Substitutions in a minibinder against a bacterial periplasmic heavy metal sensor

Target, the periplasmic heavy metal sensor: MQQQRTIGLKPEQRTTITRAIQEFQTKVLDLQWQMQDETQRLTELLDKPAVDQTAALAQIDKLLAVERDVKRAHIGLLIQIKNNLTADQQARLRQVSSP

Starting design, an 81-residue minibinder: MEDLLEELLDELKIYLAVVGILAREEPDPEALERLRRGGERSLDVIRDFYRELGGDSPEARRAERRLRRARREFRRAFARR

Structure prediction before any mutation:
């Protein structure tokens, strides 16, 4: 029996982490749709002989806001998972992917 | 900066290991694919974060090499036998 495959999560931890991952998956999908939409809008603004600089830079700000939210969502999930684990669980899980 | 990159990698490794545990017990193929895709996406986001923070620095290149190893380990958790 290999030690790496026997790291168990308590039922409460499993439920909480699974819910957090599911909520994260929904949020990331929504952000992906927003990114696609905002990118398309920027392409349309730039695809003109005379580009409206004010509008294009405003659209850049919208793209940057979506990128910020994507990073916050991913980092937030990492923190939520870590905080739901004991220090011993964290140490053991870190070693599973050790270089 | 290197301390931040290392901490992000450690947190990512913990997350990826947990995803591997959940994936072994997931009977629904679509839920399993969402877990795999989610892990790949998180790896991509952290790689992009490394590039924004470190550019072409030696610290960033070392972090990306370690990230590539973490990605290979993650993919092995989903590989068929």
């Amino acid at each position: 029996m290999q030690q790496q495959r026997t790291i168990g999560l308590k039922p409460e931890q499993r439920t909480t982490i699974t819910r957090a991952i599911q909520e994260f998956q929904t949020k990331v999908l929504d952000l992906q749709w927003q990114m696609q939409d905002e990118t398309q809008r920027l392409t349309e603004l730039l695809d003109k002989p005379a580009v409206d600089q004010t509008a294009a830079l405003a659209q850049i700000d919208k793209l940057l806001a979506v990128e910020r939210d994507v990073k916050r969502a991913h980092i937030g999930l990492l923190i939520q998972i870590k905080n739901n684990l004991t220090a011993d669980q964290q140490a053991r899980l870190r070693q599973v992917s050790s270089p | 900066m290197e301390d931040l990159l290392e901490e992000l990698l450690d947190e990512l490794k913990i997350y990826l290991a947990v995803v591997g545990i959940l994936a072994r017990e997931e009977p629904d193929p679509e839920a399993l694919e969402r877990l795999r895709r989610g892990g790949e996406r998180s790896l991509d986001v952290i790689r992009d974060f490394y590039r924004e923070l470190g550019g072409d620095s030696p610290e960033a290149r070392r972090a990306e090499r370690r990230l590539r190893r973490a990605r290979r380990e993650f993919r092995r958790a989903f590989a068929r036998r």

The site combined a nonpolar helical surface around target Leu78, Ile81 and Leu93, a loop carrying Ile7, and the basic residues Arg14, Lys71, Lys82 and Arg94. The binder met it with helices 1 and 2. All structures and effects on binding described here were computed, and none was measured. Each step was built on and compared with the reference, the best design up to that point.

1. R41L replaced a helix 2 arginine that hydrogen-bonded to target Gln32, and E73S a helix 3 glutamate that grazed target Ser97. The pair was predicted to weaken binding and was dropped. Leu41 lay against target Phe24 and Val28, while binder Leu22 and Val45 lost some packing. The new nonpolar contact may not have repaid these losses.

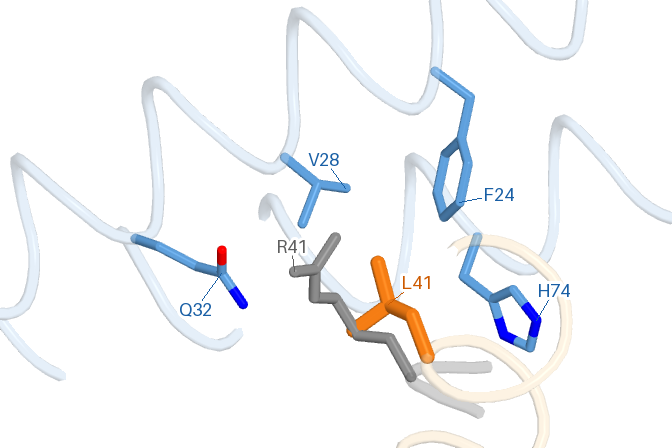
R41L near target Phe24, Val28 and Gln32, with the old side chain gray, the new one orange and target residues blue. The close-ups each come from a single predicted structure, whose polar contacts are dashed; the text goes by what most predictions agree on, which may be fewer bonds.

2. E11K reversed the charge of a helix 1 glutamate that touched target Leu78 and paired with Lys82; R24E changed a residue without a steady partner. Predicted affinity fell, and the reference stood. Lys11 kept the packing but sat near target Arg94, and the salt bridges to target Lys82 disappeared. A positive charge probably suited this basic patch poorly.

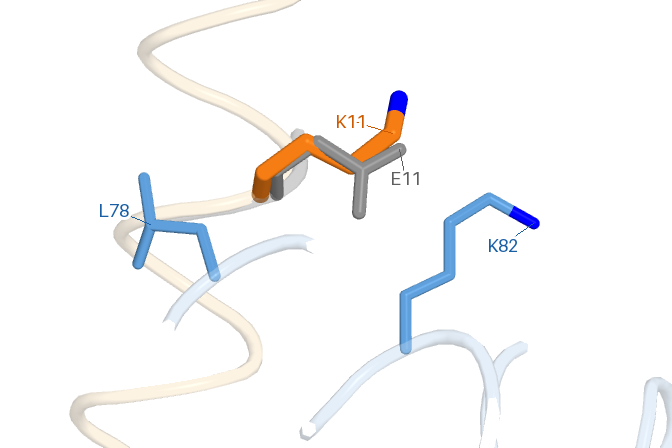
E11K beside target Leu78 and Lys82.

3. L22M altered a helix 1 leucine resting on target Arg14, and R81Q the binder's last residue, which had no lasting target contact. The variant was expected to be a weaker binder and was set aside. Met22 lay against target Thr18 and Ile21 instead, so leaving Arg14 may have cost more than the flexible side chain gained.

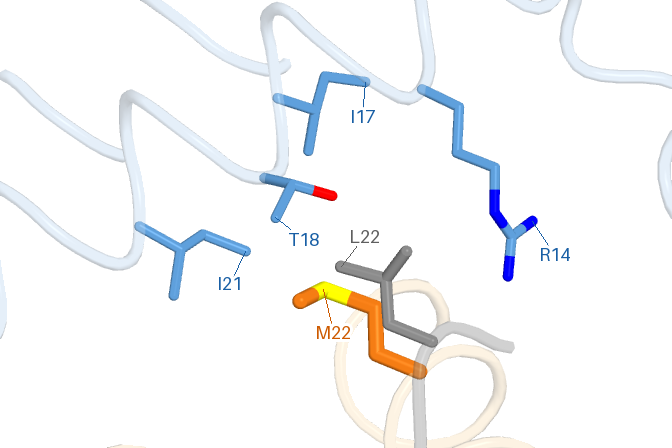
L22M among target Arg14, Ile17, Thr18 and Ile21.

4. V18S changed a helix 1 valine loosely surrounded by target Leu9, Ile17, Ile81, Leu85 and Leu93. E25V replaced the salt-bridge partner of target Arg14, and R81V changed the free end. By the model, this variant was far less likely to bind, and it was discarded. It could not be placed reliably on the target. A hydroxyl in nonpolar surroundings and a missing charge pair were both plausible causes.

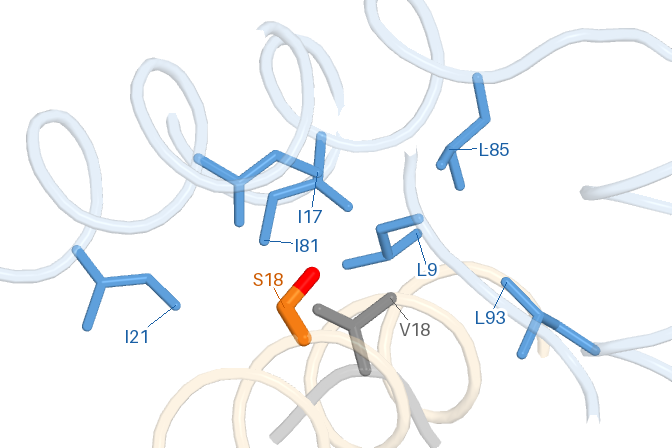
V18S, laid onto the earlier design's pose, among target Leu9, Ile17, Ile81 and Leu85.

5. L22R replaced the leucine on target Arg14, while R34K and L35I changed helix 2 residues that brushed target Gln25 and, for Leu35, target Ile21. Predicted affinity fell sharply, leaving the reference unchanged. No dependable binding arrangement emerged. Repulsion between binder Arg22 and target Arg14 was one possible explanation.

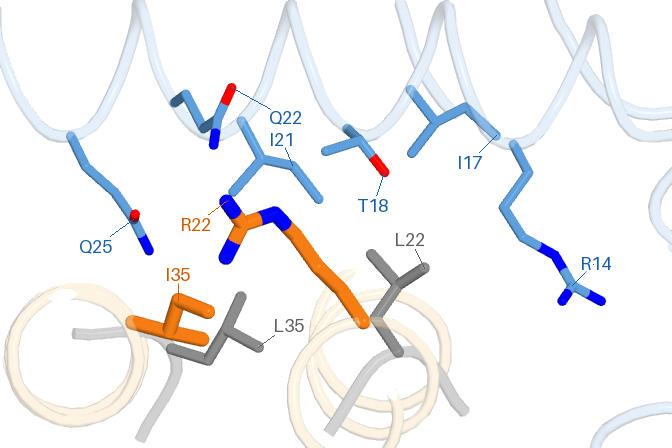
L22R and L35I with target Arg14, Ile21 and Gln25.

6. E11L replaced the glutamate on target Leu78 and Lys82, and I21E a helix 1 isoleucine on target Ile7. E52D shortened a helix 2 glutamate paired with target Lys71 but close to Glu67. The set was predicted to strengthen binding and became the reference. Leu11 added target Ile79 to its packing, Glu21 hydrogen-bonded to the backbone of target Ile7, Gly8 and Leu9, and Asp52 kept its salt bridge without the nearby like charge. Each could have contributed: leucine suits a nonpolar surface, and a carboxylate can accept bonds from exposed loop amides.

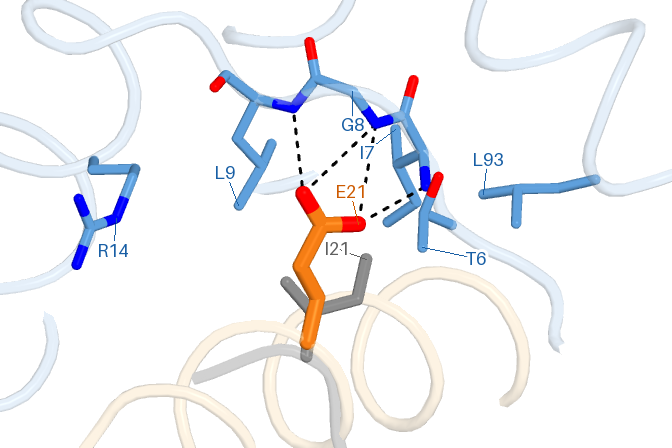
I21E beside target Thr6, Ile7, Gly8 and Leu9.

7. L11N changed the leucine on target Leu78, Ile79 and Lys82; L22F the leucine on target Leu9 and Arg14; and V45I a helix 2 valine on target Lys71 and His74. The combination was expected to hurt greatly and was not kept. Phe22 spread onto target Ile17, Thr18 and Ile21, and Ile45 traded target Lys71 for Val70, but Asn11 held only Leu78. Binder Ile14 and Val18 also lost packing, suggesting that helix 1 sat less snugly.

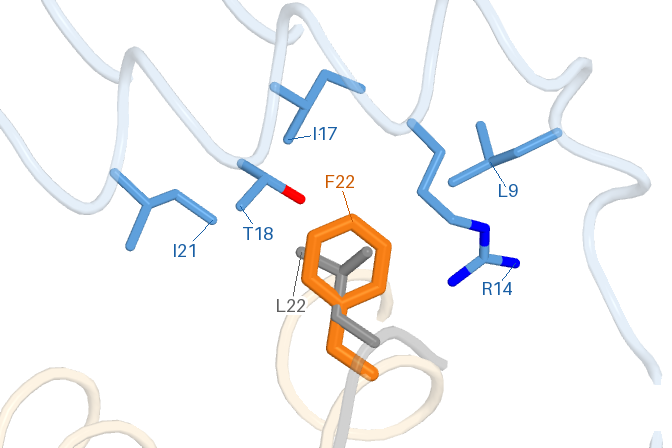
L22F among target Leu9, Arg14, Ile17, Thr18 and Ile21.

8. L8I altered a helix 1 residue skimming target Ile75, L11V the leucine on target Leu78, Ile79 and Lys82, and R41Q an arginine now only grazing target Val28, Gln32 and His74. A weaker binder was expected, so the reference remained. Ile8 had no steady contact, Gln41 stayed marginal, and Val11 reached only target Leu78. Valine was probably too short to span the patch.

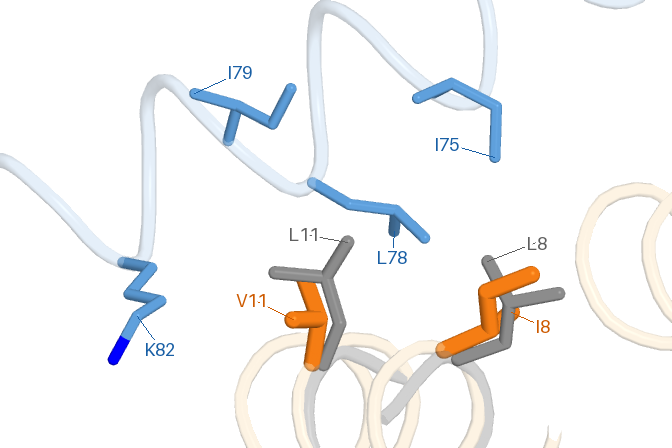
L11V and L8I near target Ile75, Leu78, Ile79 and Lys82.

9. In helix 1, D10Q replaced the salt-bridge partner of target Arg94, Y15L a tyrosine on target Leu77, Leu78 and Ile81, and E21H the glutamate bonded to the target loop. These substitutions were predicted to weaken binding greatly and were rejected. Leu15 kept the same partners, but Gln10 disengaged and His21 merely rested on target Leu9. Lost polar bonds and a smaller side chain at position 15 may have acted together.

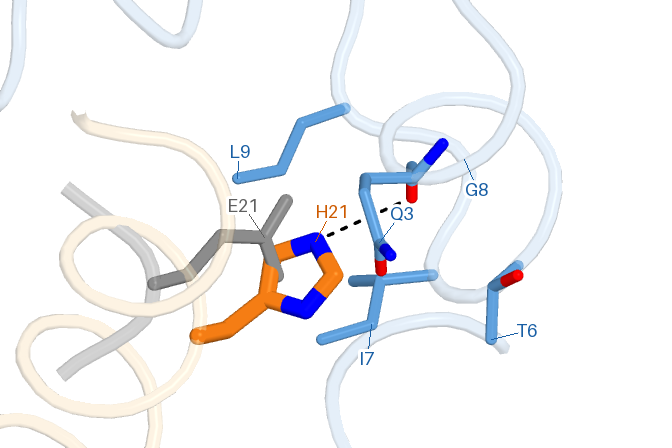
E21H beside target Thr6, Ile7, Gly8 and Leu9.

10. L11F enlarged the leucine on target Leu78, Ile79 and Lys82. V18K replaced the valine against target Ile7, Ile17, Ile81 and Leu85, and F49Y a helix 2 phenylalanine on target Lys71 and Ile75. Predicted affinity fell steeply, and none was retained. The binder shifted: Phe11 reached target Leu85 and Leu93, Lys18 hydrogen-bonded to target Thr18, and Tyr49 lost steady contact. The cost of burying lysine, or the added bulk at position 11, may have displaced it.

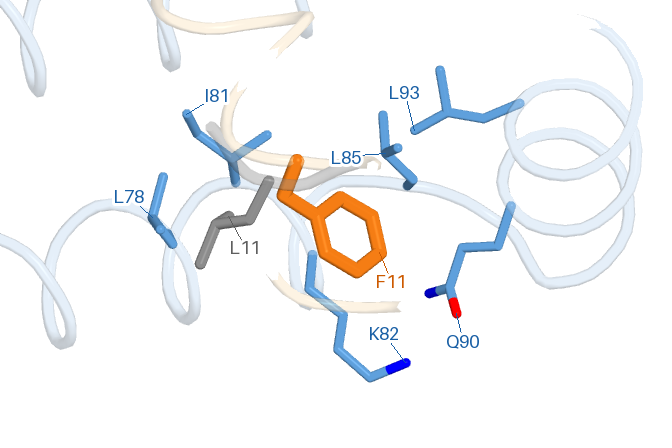
L11F with target Leu78, Lys82, Leu85 and Leu93, the old binder laid onto the new pose.

11. L11W changed the same leucine, R24T an arginine now bonded to the backbone of target Arg5, and F49M the phenylalanine on target Lys71 and Ile75. The result was expected to be a much weaker binder and was abandoned. Trp11 and Met49 kept the earlier partners, Thr24 had none, and binder Ile14, Ala17 and Val18 lost packing. The large indole ring may have pushed helix 1 outward, compounding the lost hydrogen bond.

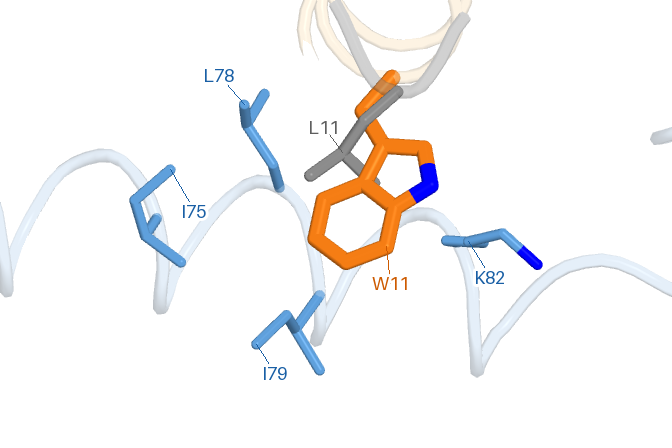
L11W near target Ile75, Leu78, Ile79 and Lys82.

12. In helix 2, G38D replaced a glycine with no steady target contact, and R41E the arginine grazing target Val28, Gln32 and His74. Predicted affinity rose, and both entered the reference. Asp38 lay against target Phe24 and hydrogen-bonded to Gln25, Glu41 remained peripheral, and binder Lys13 reached target Ser97. The new bond probably helped, as might added negative charge facing a largely basic site.

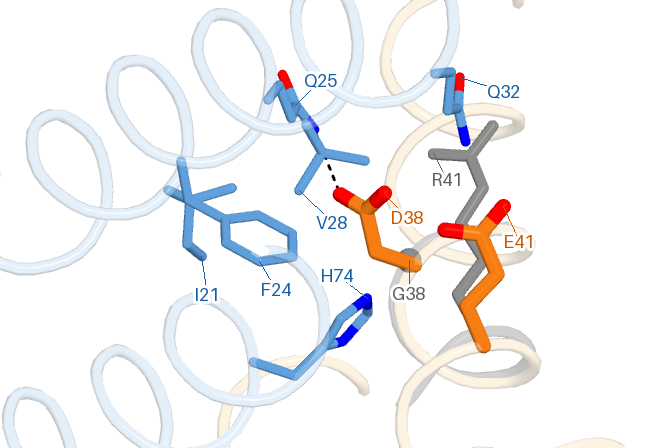
R41E and G38D with target Phe24, Gln25, Val28 and His74.

13. L12R replaced a helix 1 leucine on target Leu78, I14W an isoleucine on target Lys82 and Leu93, and R34L the arginine against target Gln25. The model made binding far less likely, and the reference stood. Trp14 added target Leu85, Gln90 and Arg94, and Leu34 kept Gln25. However, Arg12 only brushed target Leu78, and binder Ser42 lost its hydrogen bond to target His74. The extra bulk or charge may have disturbed the fit.

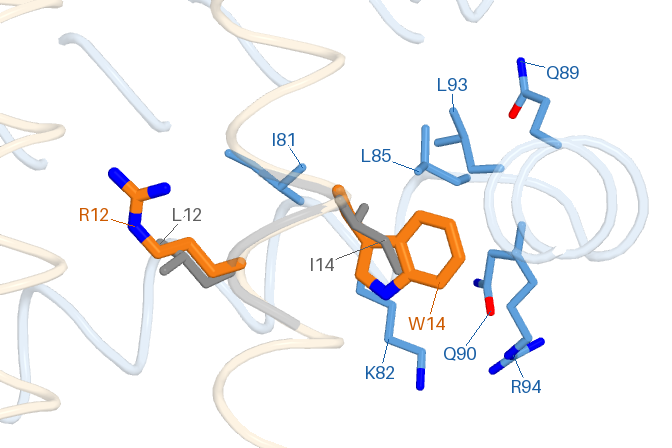
I14W and L12R with target Lys82, Leu85, Gln90, Leu93 and Arg94.

14. E21K reversed the charge of the glutamate that bonded to the target loop and now paired with target Arg14. L35F enlarged a leucine on target Ile21, and R80Y changed a helix 3 residue outside the interface. Predicted affinity was about the same, and the reference was retained. Lys21 lay along target Ile7 and Leu93 without the backbone bonds, Phe35 stayed on target Ile21, and Tyr80 remained free. The loop bonds thus appeared dispensable here, perhaps offset by new packing.

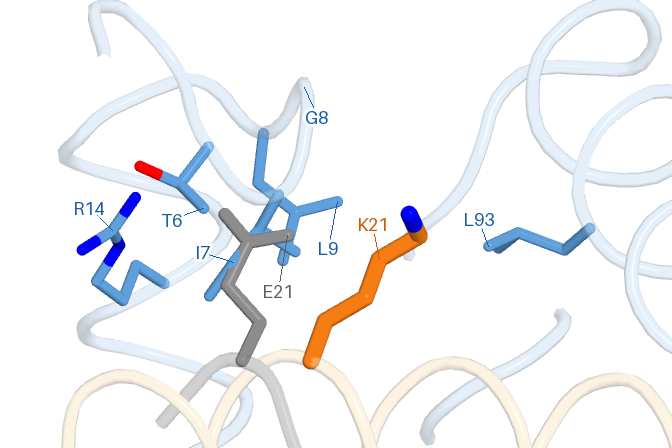
E21K among target Ile7, Gly8, Leu9, Arg14 and Leu93.

15. L11S shortened the leucine on target Leu78, Ile79 and Lys82, I14G removed the side chain on target Lys82 and Leu93, and E25K changed the partner of target Arg14. Together they were expected to hurt and were not adopted. Ser11 and Gly14 made only glancing contact, and Lys25 faced the like charge of target Arg14. Reduced nonpolar burial and repulsion were the likely costs.

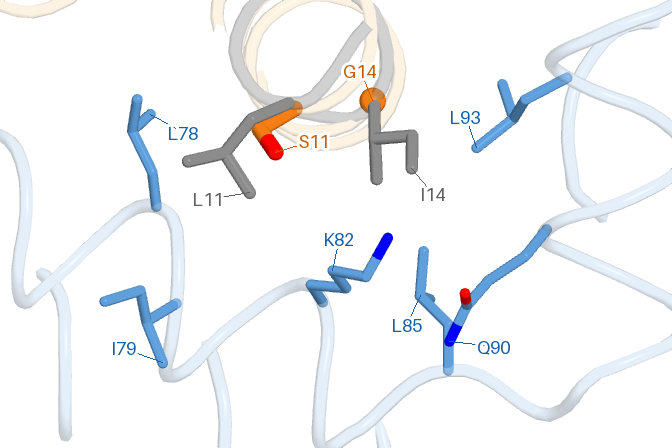
L11S and I14G near target Leu78, Ile79, Lys82 and Leu93.

16. G20V in helix 1 and R36Y in helix 2 changed residues without steady target partners, while R34Q replaced the arginine on target Gln25. This design was expected to be a stronger binder and became the reference. Val20 and Tyr36 stayed off the target, and Gln34 only grazed Gln25. Binder Ser42 gained packing against target His74 and Leu78 and a backbone hydrogen bond with His74, although some packing was lost elsewhere. The substituted residues' own contacts did not explain the gain; replacing glycine may have steadied helix 1.

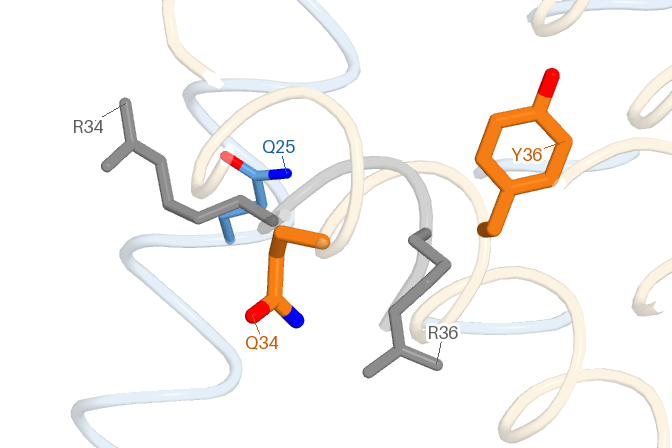
R34Q and R36Y with target Gln25.

17. Y15Q replaced the tyrosine on target Leu78 and Ile81, S42Y the serine bonded to target His74, and D52Q an aspartate by then only brushing target Lys71. A large fall in predicted affinity ruled the set out. Gln15 hydrogen-bonded to the backbone of target Leu78, and Gln52 to target Lys71. Tyr42 touched target Phe24, His74 and Leu77 without serine's bonds. Binder Leu35, Asp38 and Val45 lost packing, suggesting that the ring crowded helix 2 away.

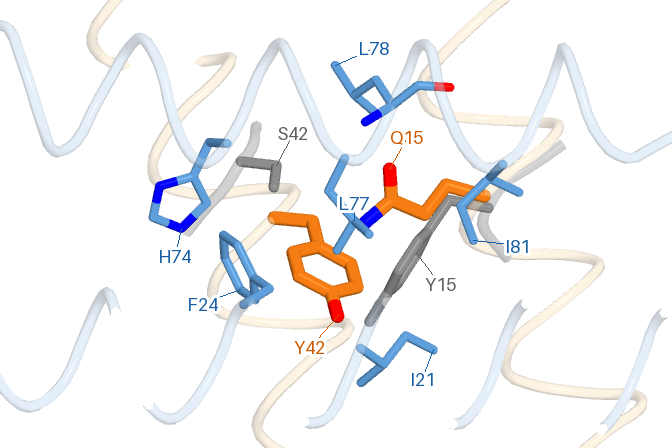
S42Y and Y15Q among target Phe24, His74, Leu77, Leu78 and Ile81.

18. Y15I changed the tyrosine on target Leu78 and Ile81, and R66Y a helix 3 arginine skimming target Pro99. The pair was predicted to weaken binding markedly and was dropped. Ile15 kept those partners and Tyr66 settled on target Pro99, but binder Val18 and Leu35 lost packing. The smaller, branched isoleucine may have supported the surrounding interface less well than tyrosine.

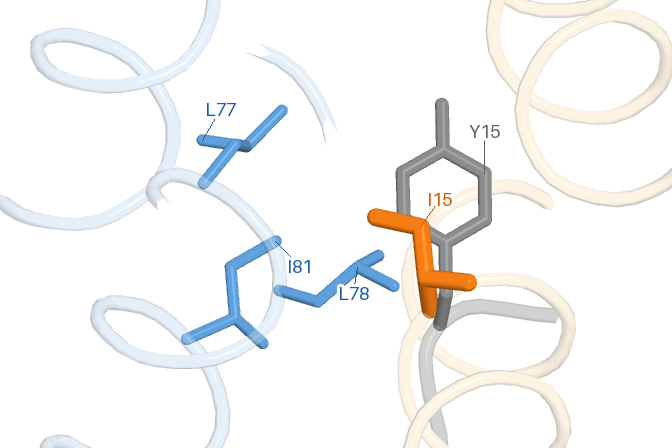
Y15I beside target Leu77, Leu78 and Ile81.

19. I14V trimmed the isoleucine on target Lys82 and Leu93, Y15K replaced the tyrosine on target Leu78 and Ile81, and A17E an alanine on target Ile7 and Leu93. By the model, the variant was less likely to bind, and it was not carried forward. Val14 and Lys15 kept the same partners, Glu17 lost target Ile7, and helix 2 both lost and gained contacts. Placing charges against nonpolar side chains was a plausible penalty.

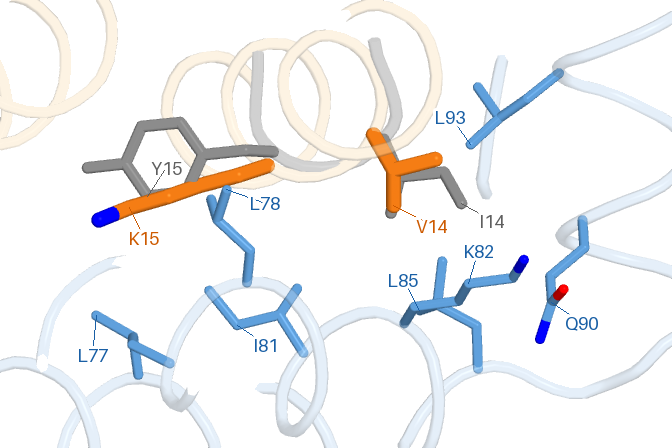
I14V and Y15K with target Leu78, Ile81, Lys82 and Leu93.

The best design came from step 16 and was expected to be a much stronger binder than the start. It carried E11L, G20V, I21E, R34Q, R36Y, G38D, R41E and E52D.

Final design: MEDLLEELLDLLKIYLAVVVELAREEPDPEALEQLYRDGEESLDVIRDFYRDLGGDSPEARRAERRLRRARREFRRAFARR

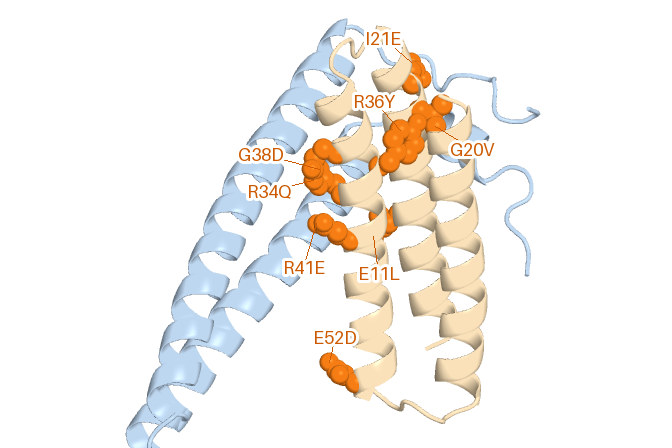
The final complex, with the target pale blue, the binder pale orange and side chains differing from the start as orange spheres.

Because substitutions always came in groups, the preferences at single positions remained inferences. On binder helix 1, the predictions favored a closely fitted, largely nonpolar face: Leu11 on target Leu78 and Lys82, Ile14 on Lys82 and Leu93, aromatic Tyr15 on Leu78 and Ile81, small Ala17 on Ile7 and Leu93, and Val18 among Ile7, Ile17, Ile81 and Leu85. Binder Leu22 and acidic Glu25 met target Arg14. Binder Glu21 bonded to the target loop's backbone, although a variant with lysine there fared about equally.

On helix 2, the predictions favored short polar side chains, Asp38 at target Gln25 and Ser42 at target His74, flanked by nonpolar binder Leu35, Val45 and Ile46. They disfavored designs with bulky rings at binder positions 11, 14, 22 or 42, shorter or polar replacements for Leu11, polar or charged residues at 18, loss of the tyrosine at 15, or positive charge at 11, 22 or 25, next to the target's basic residues.